# Side-chain changes in an antibody Fv against a protein adenylyltransferase

The target, a protein adenylyltransferase or one domain of it: MYVIETLRRHGKEIRERFSVRRMGVFGSYARGDQREGSDVDILVEFDKPTFDNFMDLSIYLKDLLGKEVDLVTPNSLSPYIRPMVEKEVVWCG

The starting heavy (HC) and light (LC) variable domains, each numbered sequentially: VH: QVQLVQSGAEVKKPGASVKVSCKASGYILIDDRIHWVRQAPGQGLEWMGRISLLLGVIKYAPRLQDRVTMTRDTSTSTVYMELSSLRSEDTAVYYCARRETRDSMYWGQGTTVTVSS VL: DVVMTQSPLSLPVTLGQPASISCKSSQSVLDNEGFTYLNWFQQRPGQSPRRLIYEASNRSSGVPDRFSGSGSGTDFTLKISRVEAEDVGVYYCMQNLGGSWTFGQGTRLEIK

The predicted pose of the binder on its target:
Amino acid sequence: MYVIETLRRHGKEIRERFSVRRMGVFGSYARGDQREGSDVDILVEFDKPTFDNFMDLSIYLKDLLGKEVDLVTPNSLSPYIRPMVEKEVVWCG
Amino acid sequence: QVQLVQSGAEVKKPGASVKVSCKASGYILIDDRIHWVRQAPGQGLEWMGRISLLLGVIKYAPRLQDRVTMTRDTSTSTVYMELSSLRSEDTAVYYCARRETRDSMYWGQGTTVTVSS
Amino acid sequence: DVVMTQSPLSLPVTLGQPASISCKSSQSVLDNEGFTYLNWFQQRPGQSPRRLIYEASNRSSGVPDRFSGSGSGTDFTLKISRVEAEDVGVYYCMQNLGGSWTFGQGTRLEIK
């Protein structure tokens, strides 16, 4: 709840600063069964997928959430894993 | 139930590399991570890093990041830890560990790596 | 770089008596949602580590109720209300805020 709401609240800044088309949470934070030490798993689709946008967004999100963030793109996921992630993702905008 | 089974003991010379495997059984969540921890004889536990079996996302301990490589094979549910440029102080038992639920965690049986001339 | 400091490092205890182990972190292990990323592990001689406590005070499944954890922020304590012979081993605290694990030095518990 906290993570998803925080990301939605900052959606405009995220889209504009990092050229994000849309972004969502998956894994334990999407299922609501997050545990101590759970990383926040984020699926991001960029309009402009550059190394700088990826790295800068990762740093921004870690600071914003006060948690470790693992940022992935759809193309980084295998054909087997991608549908599983897409099935459980909660889009933040 | 869930088990982590590691490859057998290794004896290596200084300067060589070692690759230890950890095979996971049971149900695997998309966001599961497998951690590597080592313990030199008579010493404490040292975290080496972790890898997501399904996602392939990796984080290394900064002290080891220039010598450790973690990989995975999703078809066999196996993760690997490779340590290069071995030194005598790398002699240790190497463990893999996985948190299954909030209140349960599983450890492999350990793999003894001995580095000697 | 979080540093976890345990005391004592050696703890001889008479059977049936209480034991207490302190763990201090160099930084708060509390996240923005109020979760405390502090764990206690037991390692019996010749065995893999076993988690006893998670989130500072919750016993892991199958851990006897004579083990308890307490504390918050940077100061944490593991207590054993009555030490039994099977409790011999090394005890580690560990923090896992931010995805990295950091262990304390370990406390060796022995029966005197």

Every structure and effect on binding described here came from computation, not experiment.

## Mutant 1

The starting design, the first template, received HC D31Y, LC Y37P and LC N96M. HC D31 had formed a salt bridge with target R31 and a hydrogen bond to the S28 backbone. LC Y37 had rested on target E36 and G37, which LC N96 only grazed.

Set against the template, this mutant was predicted to be an equivalent binder. HC Y31 lost the aspartate's bonds but lay against target F26 and hydrogen-bonded to E88, perhaps an even trade. LC M96 covered target E36 and G37, while LC P37 reached only E36.

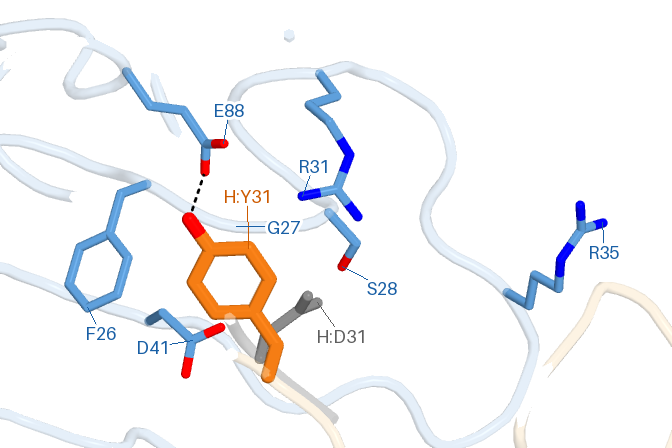
HC D31Y near target F26, R31 and E88, with the old side chain gray, the new one orange and target residues blue. These views use one predicted model apiece and draw its polar contacts as dashes; the description keeps to bonds found in a majority of the models.

## Mutant 2

HC D31N, HC L55N and LC Y37Q put amides in place of residues that had contacted target R31, F26 and E36, respectively.

The predicted outcome was a large loss of affinity. The complex could not be modelled reliably, so contacts offered no explanation. Removing both a charge and hydrophobic surface may have been costly.

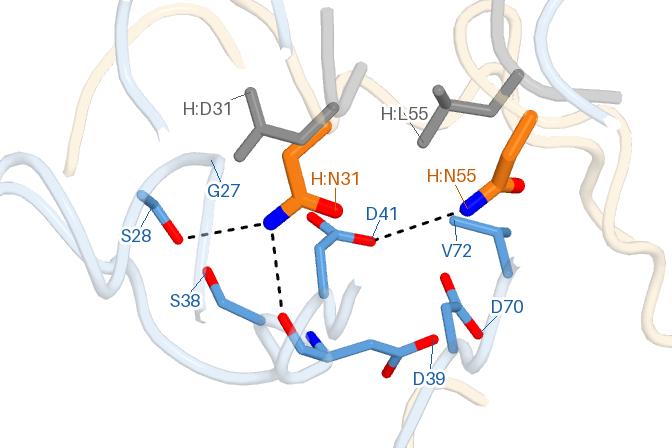
HC D31N and HC L55N with target S28, D41 and V72.

## Mutant 3

The changes were HC K59H, HC R99N and LC E55Y. HC K59 and HC R99 had formed salt bridges with target E68 and E36, respectively, and LC E55 had sat near the like charge of E36.

Binding was expected to stay level with the template. HC H59 hydrogen-bonded to target D70 and HC N99 to target E36, against which LC Y55 settled. These contacts, with less repulsion, plausibly offset the lost bridges.

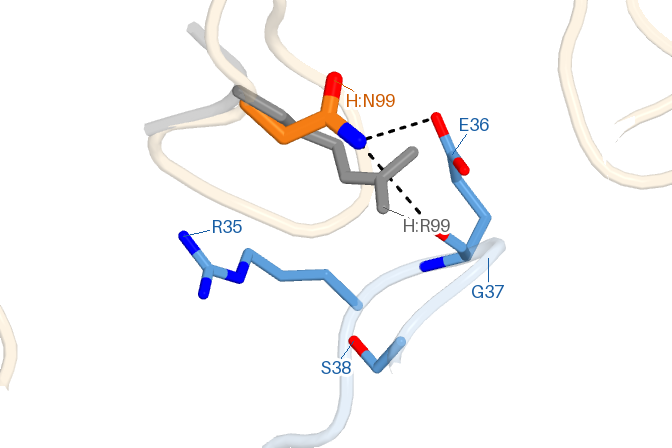
HC R99N beside target R35, E36 and G37.

## Mutant 4

This mutant combined HC L29E, HC R99S and LC N32W. HC L29 had leaned on target R31, HC R99 had paired with target E36, and LC N32 had hydrogen-bonded to target Y2 and the L65 backbone.

In the prediction, it looked like a step backward. HC E29 paired with target R31 but approached the acidic E88. HC S99 lost its salt bridge, and LC W32 touched target Y2 without either hydrogen bond. The lost polar contacts probably outweighed the new pair.

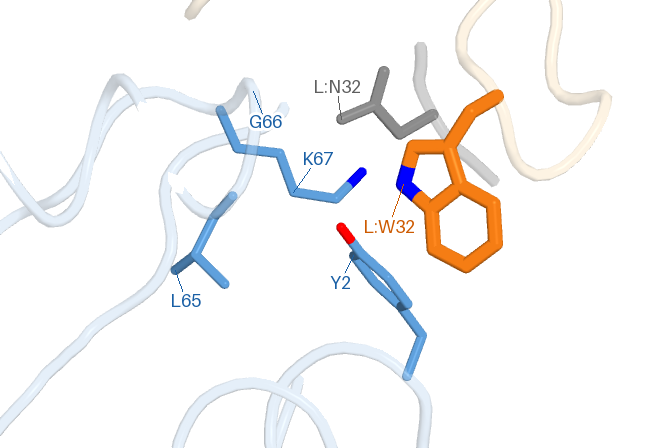
LC N32W beside target Y2, L65 and K67.

## Mutant 5

Next came HC L29P, HC R33K, HC T101D and LC Y37L. HC R33 had bridged target D39, D41 and D70. HC L29 had touched target R31, LC Y37 had covered target E36 and G37, and HC T101 had no steady partner.

The modelled binder held the target about as firmly. HC K33 kept the bridges to target D41 and D70, and LC L37 preserved the tyrosine's packing, suggesting that both were adequate substitutes. HC P29 and HC D101 only skimmed the target.

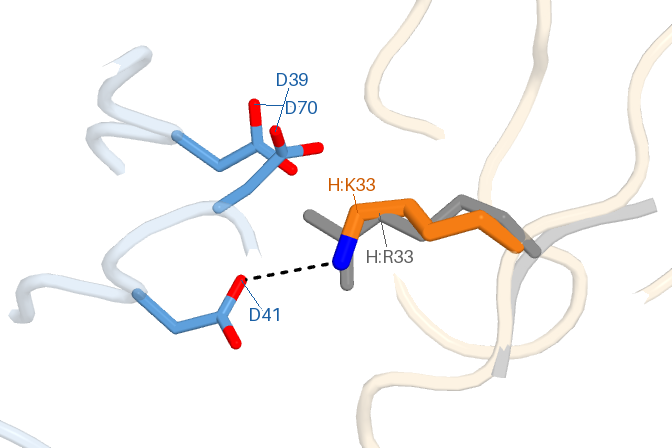
HC R33K among target D39, D41 and D70.

## Mutant 6

HC L29P was combined with HC T101S and LC V29L. Of the old residues, only HC L29 had made steady contact, with target R31.

This mutant was computed to bind about as well as the template. HC P29 left the target, HC S101 brushed target D33, and LC L29 stayed clear. The contact made by HC L29 therefore seemed dispensable.

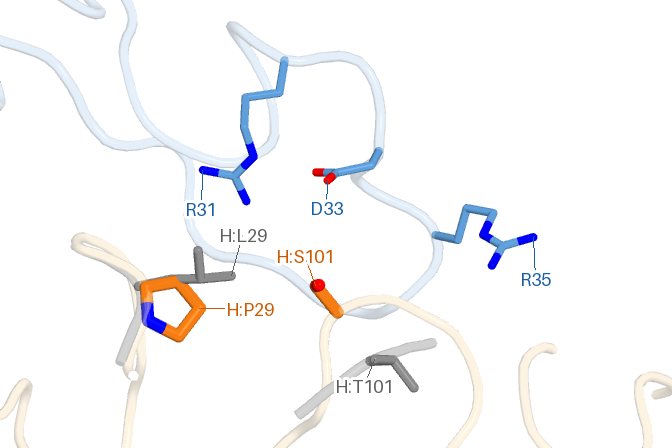
HC L29P and HC T101S with target R31, D33 and R35.

## Mutant 7

HC T101S, LC L97I and LC G98Q altered peripheral residues, of which only LC G98 had grazed the target, at E68.

The predicted outcome was essentially no change in affinity. HC S101 gained a backbone hydrogen bond to target R35, but LC Q98 made only glancing contact and LC I97 none, apparently too little to matter.

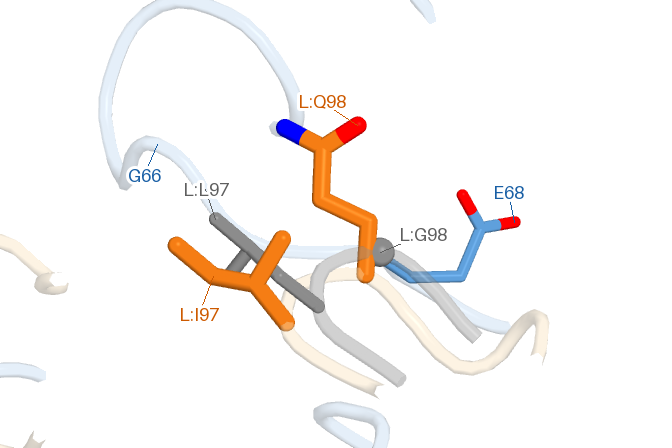
LC G98Q and LC L97I with target G66 and E68.

## Mutant 8

The changes were HC L54I, HC K59E, LC Y37F and LC G98N. HC L54 had touched target I81, and LC Y37 target E36 and G37. HC K59 had paired with target E68, which LC G98 grazed.

Binding was expected to decrease relative to the template. HC E59 lost the salt bridge, while the other new residues kept similar contacts and HC I30 slipped off target F26. Charge reversal beside an acidic patch was a likely cause, though it was not tested alone.

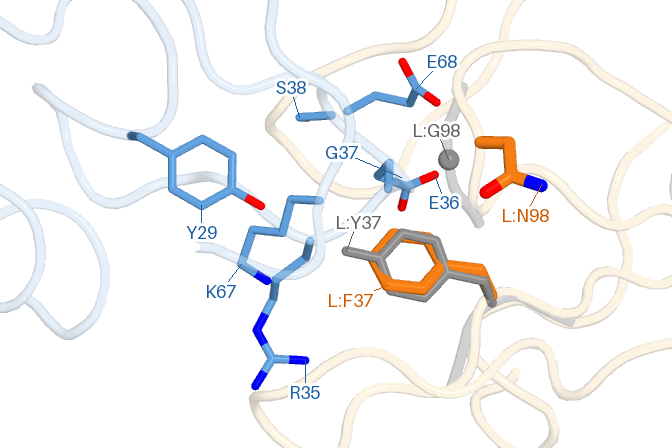
LC Y37F and LC G98N with target E36, G37 and E68.

## Mutant 9

This mutant carried HC R102K, LC E33D and LC F35Y. HC R102 had rested on target R35, LC E33 had touched target Y2 and paired with K67, and LC F35 had no steady partner.

In the prediction, it looked like an improvement, and it became the template. LC D33 kept the bridge and hydrogen-bonded to target Y29, LC Y35 reached target Q34, and HC K102 only grazed target R35. LC N32 and LC Y37 also gained hydrogen bonds, suggesting a better fit for the first LC binding loop as a whole.

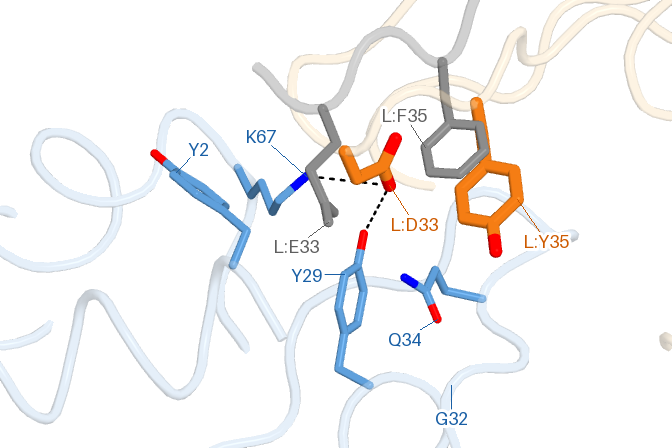
LC E33D and LC F35Y with target Y29, Q34 and K67.

## Mutant 10

HC R99H, HC M105Y and LC Y37T all changed residues near target E36. HC R99 had pressed against it and HC M105 had brushed it, while LC Y37 had covered target R35 through G37 and hydrogen-bonded to the Q34 backbone.

The modelled binder held the target less firmly. LC T37 retained only target E36, HC H99 made faint contact and HC Y105 made none. Thinner packing along this target loop may have been responsible, although proline at LC 37 had been tolerated alongside other changes.

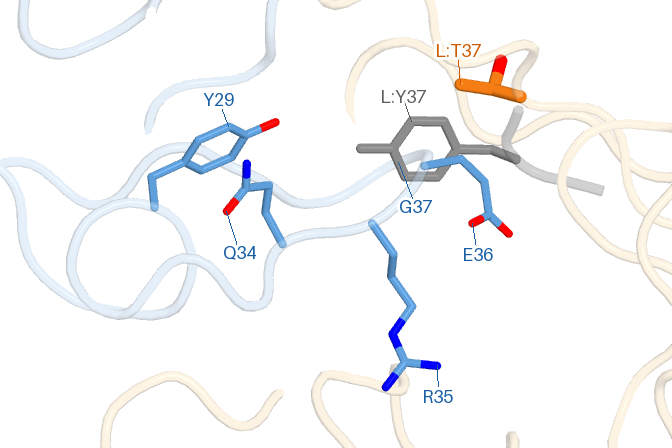
LC Y37T beside target Q34, E36 and G37.

## Mutant 11

The changes were HC T101D, HC D103G and LC G98M. Neither HC residue had made steady contact, and LC G98 had only skimmed target G37, D39 and E68.

Set against the template, this mutant was predicted to be a stronger binder, and it was carried forward. HC D101 paired with target R35, LC M98 lay across target G66 and K67, and HC G103 stayed clear. Both the new charge pair and methionine's flexible reach could have contributed.

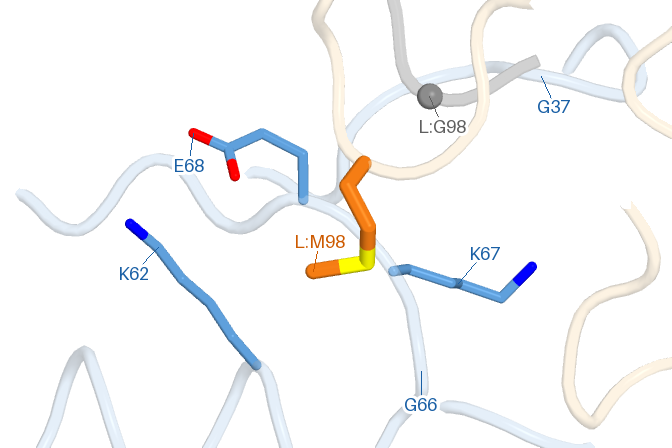
LC G98M beside target G66, K67 and E68.

## Mutant 12

HC S52N was combined with LC V29L, LC Y37L and LC L97T. LC Y37 had touched target G37 and hydrogen-bonded to K67, LC L97 had grazed target G66, and the others had no steady partners.

The predicted outcome was a gain of affinity, making this the template. LC L37 rested on target E36 and G37, while the other new residues stayed off the target. The contacts did not explain the gain, and both LC Y37L and LC V29L had appeared in neutral mutants.

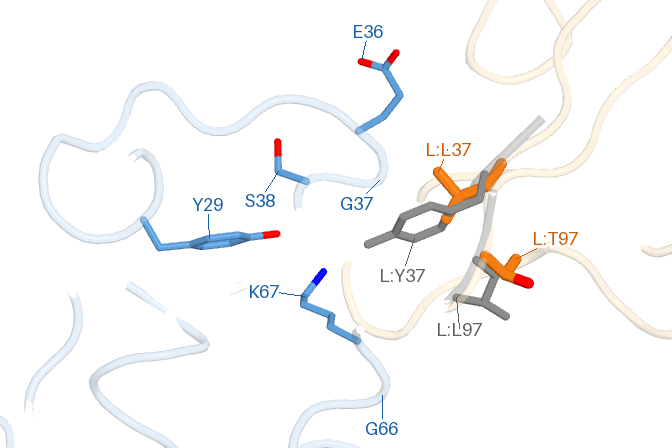
LC Y37L and LC L97T with target E36, G37 and G66.

## Mutant 13

Next came HC R50K, HC K59D, LC L37R and LC Y54K. HC R50 had bridged target D39 and D70, HC K59 had paired with target E68, and both LC residues had touched target E36.

Binding was expected to fall below that of the template. HC K50 lost target D70, and HC D59 faced the like charges of target D39, E68 and D70. These costs probably exceeded the benefit of LC K54 pairing with target E36 and LC R37 bonding to the target R35 backbone.

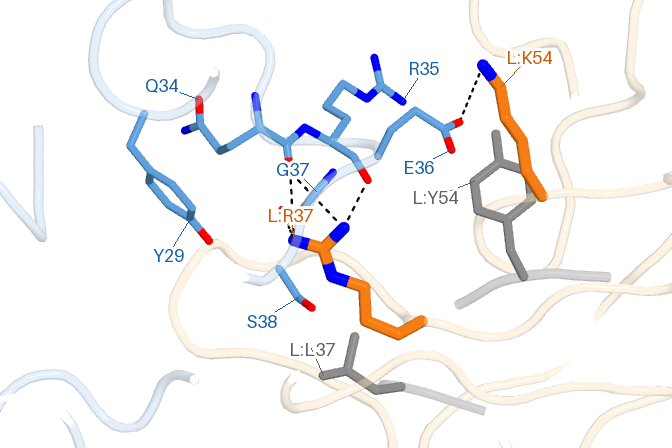
LC L37R and LC Y54K with target R35, E36 and G37.

## Mutant 14

This mutant carried HC D31N, HC V57F and LC M98Q. HC D31 had bonded to target R31 and S28, HC V57 had touched target D70, and LC M98 had covered target G66 and K67.

In the prediction, it looked like a large step backward. HC N31 gave up the salt bridge and backbone bond for a hydrogen bond to target R31, and LC Q98 lost methionine's packing. HC F57 spread onto target L71 and V72, which apparently could not compensate.

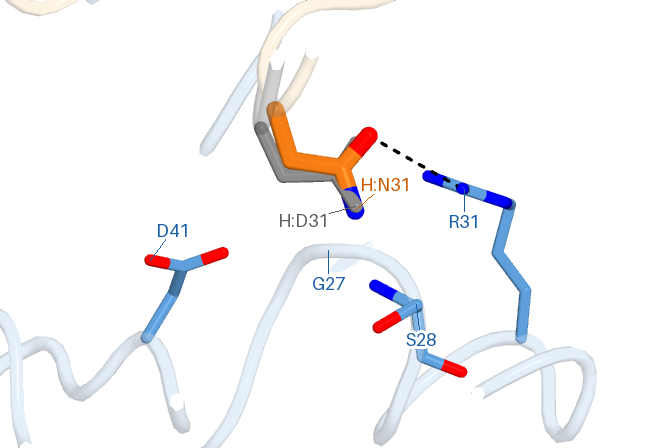
HC D31N beside target G27, S28 and R31.

## Mutant 15

The changes were HC I30V, HC R50Y and LC G99Y. HC I30 had nestled against target F26, M84 and V85, HC R50 had bridged target D39 and D70, and LC G99 had brushed target D39 and E68.

The modelled binder held the target far less firmly. HC V30 no longer reached target V85, HC Y50 replaced salt bridges with hydrogen bonds, and LC Y99 met target E68. Weakening hydrophobic and charge complementarity together was a plausible cause.

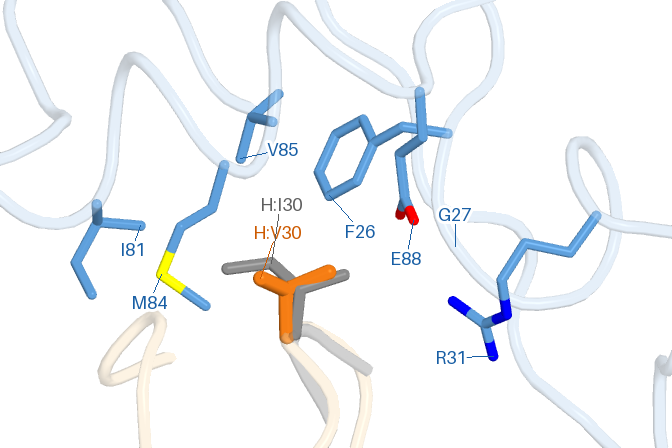
HC I30V among target F26, M84 and V85.

## Mutant 16

HC V57G and HC E100M accompanied LC D31N and LC E55H. HC V57 had touched target D70, and HC E100 had made a backbone hydrogen bond to target R35. LC D31 had paired with target K67, and LC E55 had abutted target E36.

Set against the template, this mutant was predicted to be a weaker binder. Both HC positions lost contact, and LC N31 lost the salt bridge. A hydrogen bond from LC H55 to the target R35 backbone seemed insufficient repayment.

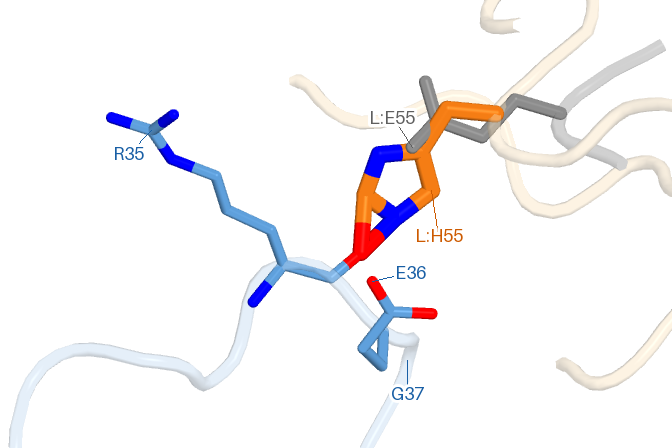
LC E55H beside target R35, E36 and G37.

## Mutant 17

This mutant combined HC E100D, HC S104N and LC N58K. Only HC E100 had engaged the target, through its backbone hydrogen bond to R35.

The predicted outcome was a gain of affinity, and the mutant became the template. None of the new residues made steady contact, so any reason was probably indirect: LC Y35 now touched target R35, and HC R99 no longer sat near that like charge.

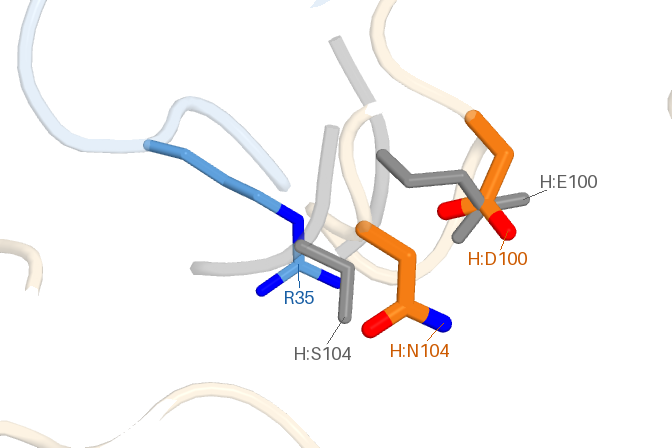
HC E100D and HC S104N with target R35.

## Mutant 18

The changes were HC V57Y, LC N39P and LC Y54W. HC V57 had rested on target D70 and LC Y54 on target E36, while LC N39 had no steady partner.

Binding was expected to decrease sharply. HC Y57 added contacts with target V72 and S76, and LC W54 kept target E36, but LC D33 lost target Y29 and LC Y35 lost target R35 and E36. Proline may have distorted that LC loop, or an aromatic ring may have fitted poorly at HC 57.

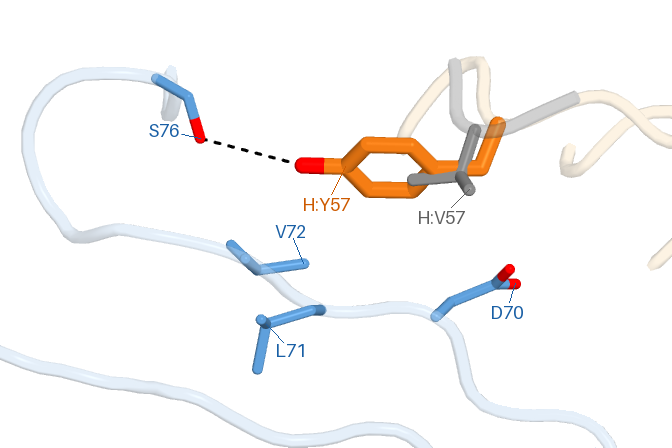
HC V57Y beside target D70, V72 and S76.

## What the target wanted from a binder

Mutant 17 was the best design, predicted to bind far better than the start. It accumulated the changes of mutants 9, 11, 12 and 17.

Its sequences: VH: QVQLVQSGAEVKKPGASVKVSCKASGYILIDDRIHWVRQAPGQGLEWMGRINLLLGVIKYAPRLQDRVTMTRDTSTSTVYMELSSLRSEDTAVYYCARRDDKGNMYWGQGTTVTVSS VL: DVVMTQSPLSLPVTLGQPASISCKSSQSLLDNDGYTLLNWFQQRPGQSPRRLIYEASKRSSGVPDRFSGSGSGTDFTLKISRVEAEDVGVYYCMQNTMGSWTFGQGTRLEIK

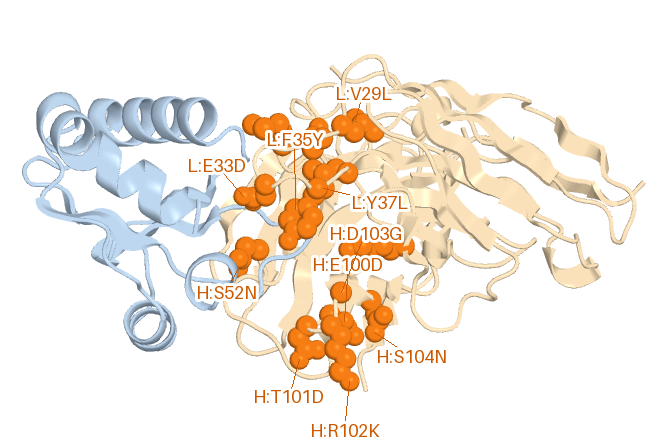
The final complex, with the target pale blue, the binder pale orange and side chains that differ from the start as orange spheres.

The predictions favored basic side chains at HC 33, 50 and 59, facing target D39, D41, E68 and D70, and aliphatic ones at HC 30, 54 and 55, against target F26, I81, M84 and V85. They also favored keeping HC V57 against target D70, HC R99 near target E36, and HC D31 paired with target R31, although tyrosine at HC 31 and asparagine at HC 99 were tolerated.

On the LC, they favored acids at 31 and 33 for target K67, and a hydrogen-bonding asparagine at 32 for target Y2 and L65. LC Y35, L37 and M98 supplied packing against the target loops around E36 and G66.

Changes always came in groups, so no single one could take the blame. With that caution, the predictions argued against acids at HC 59, asparagine at HC 31, glycine or aromatics at HC 57, and giving up the arginine at HC 50.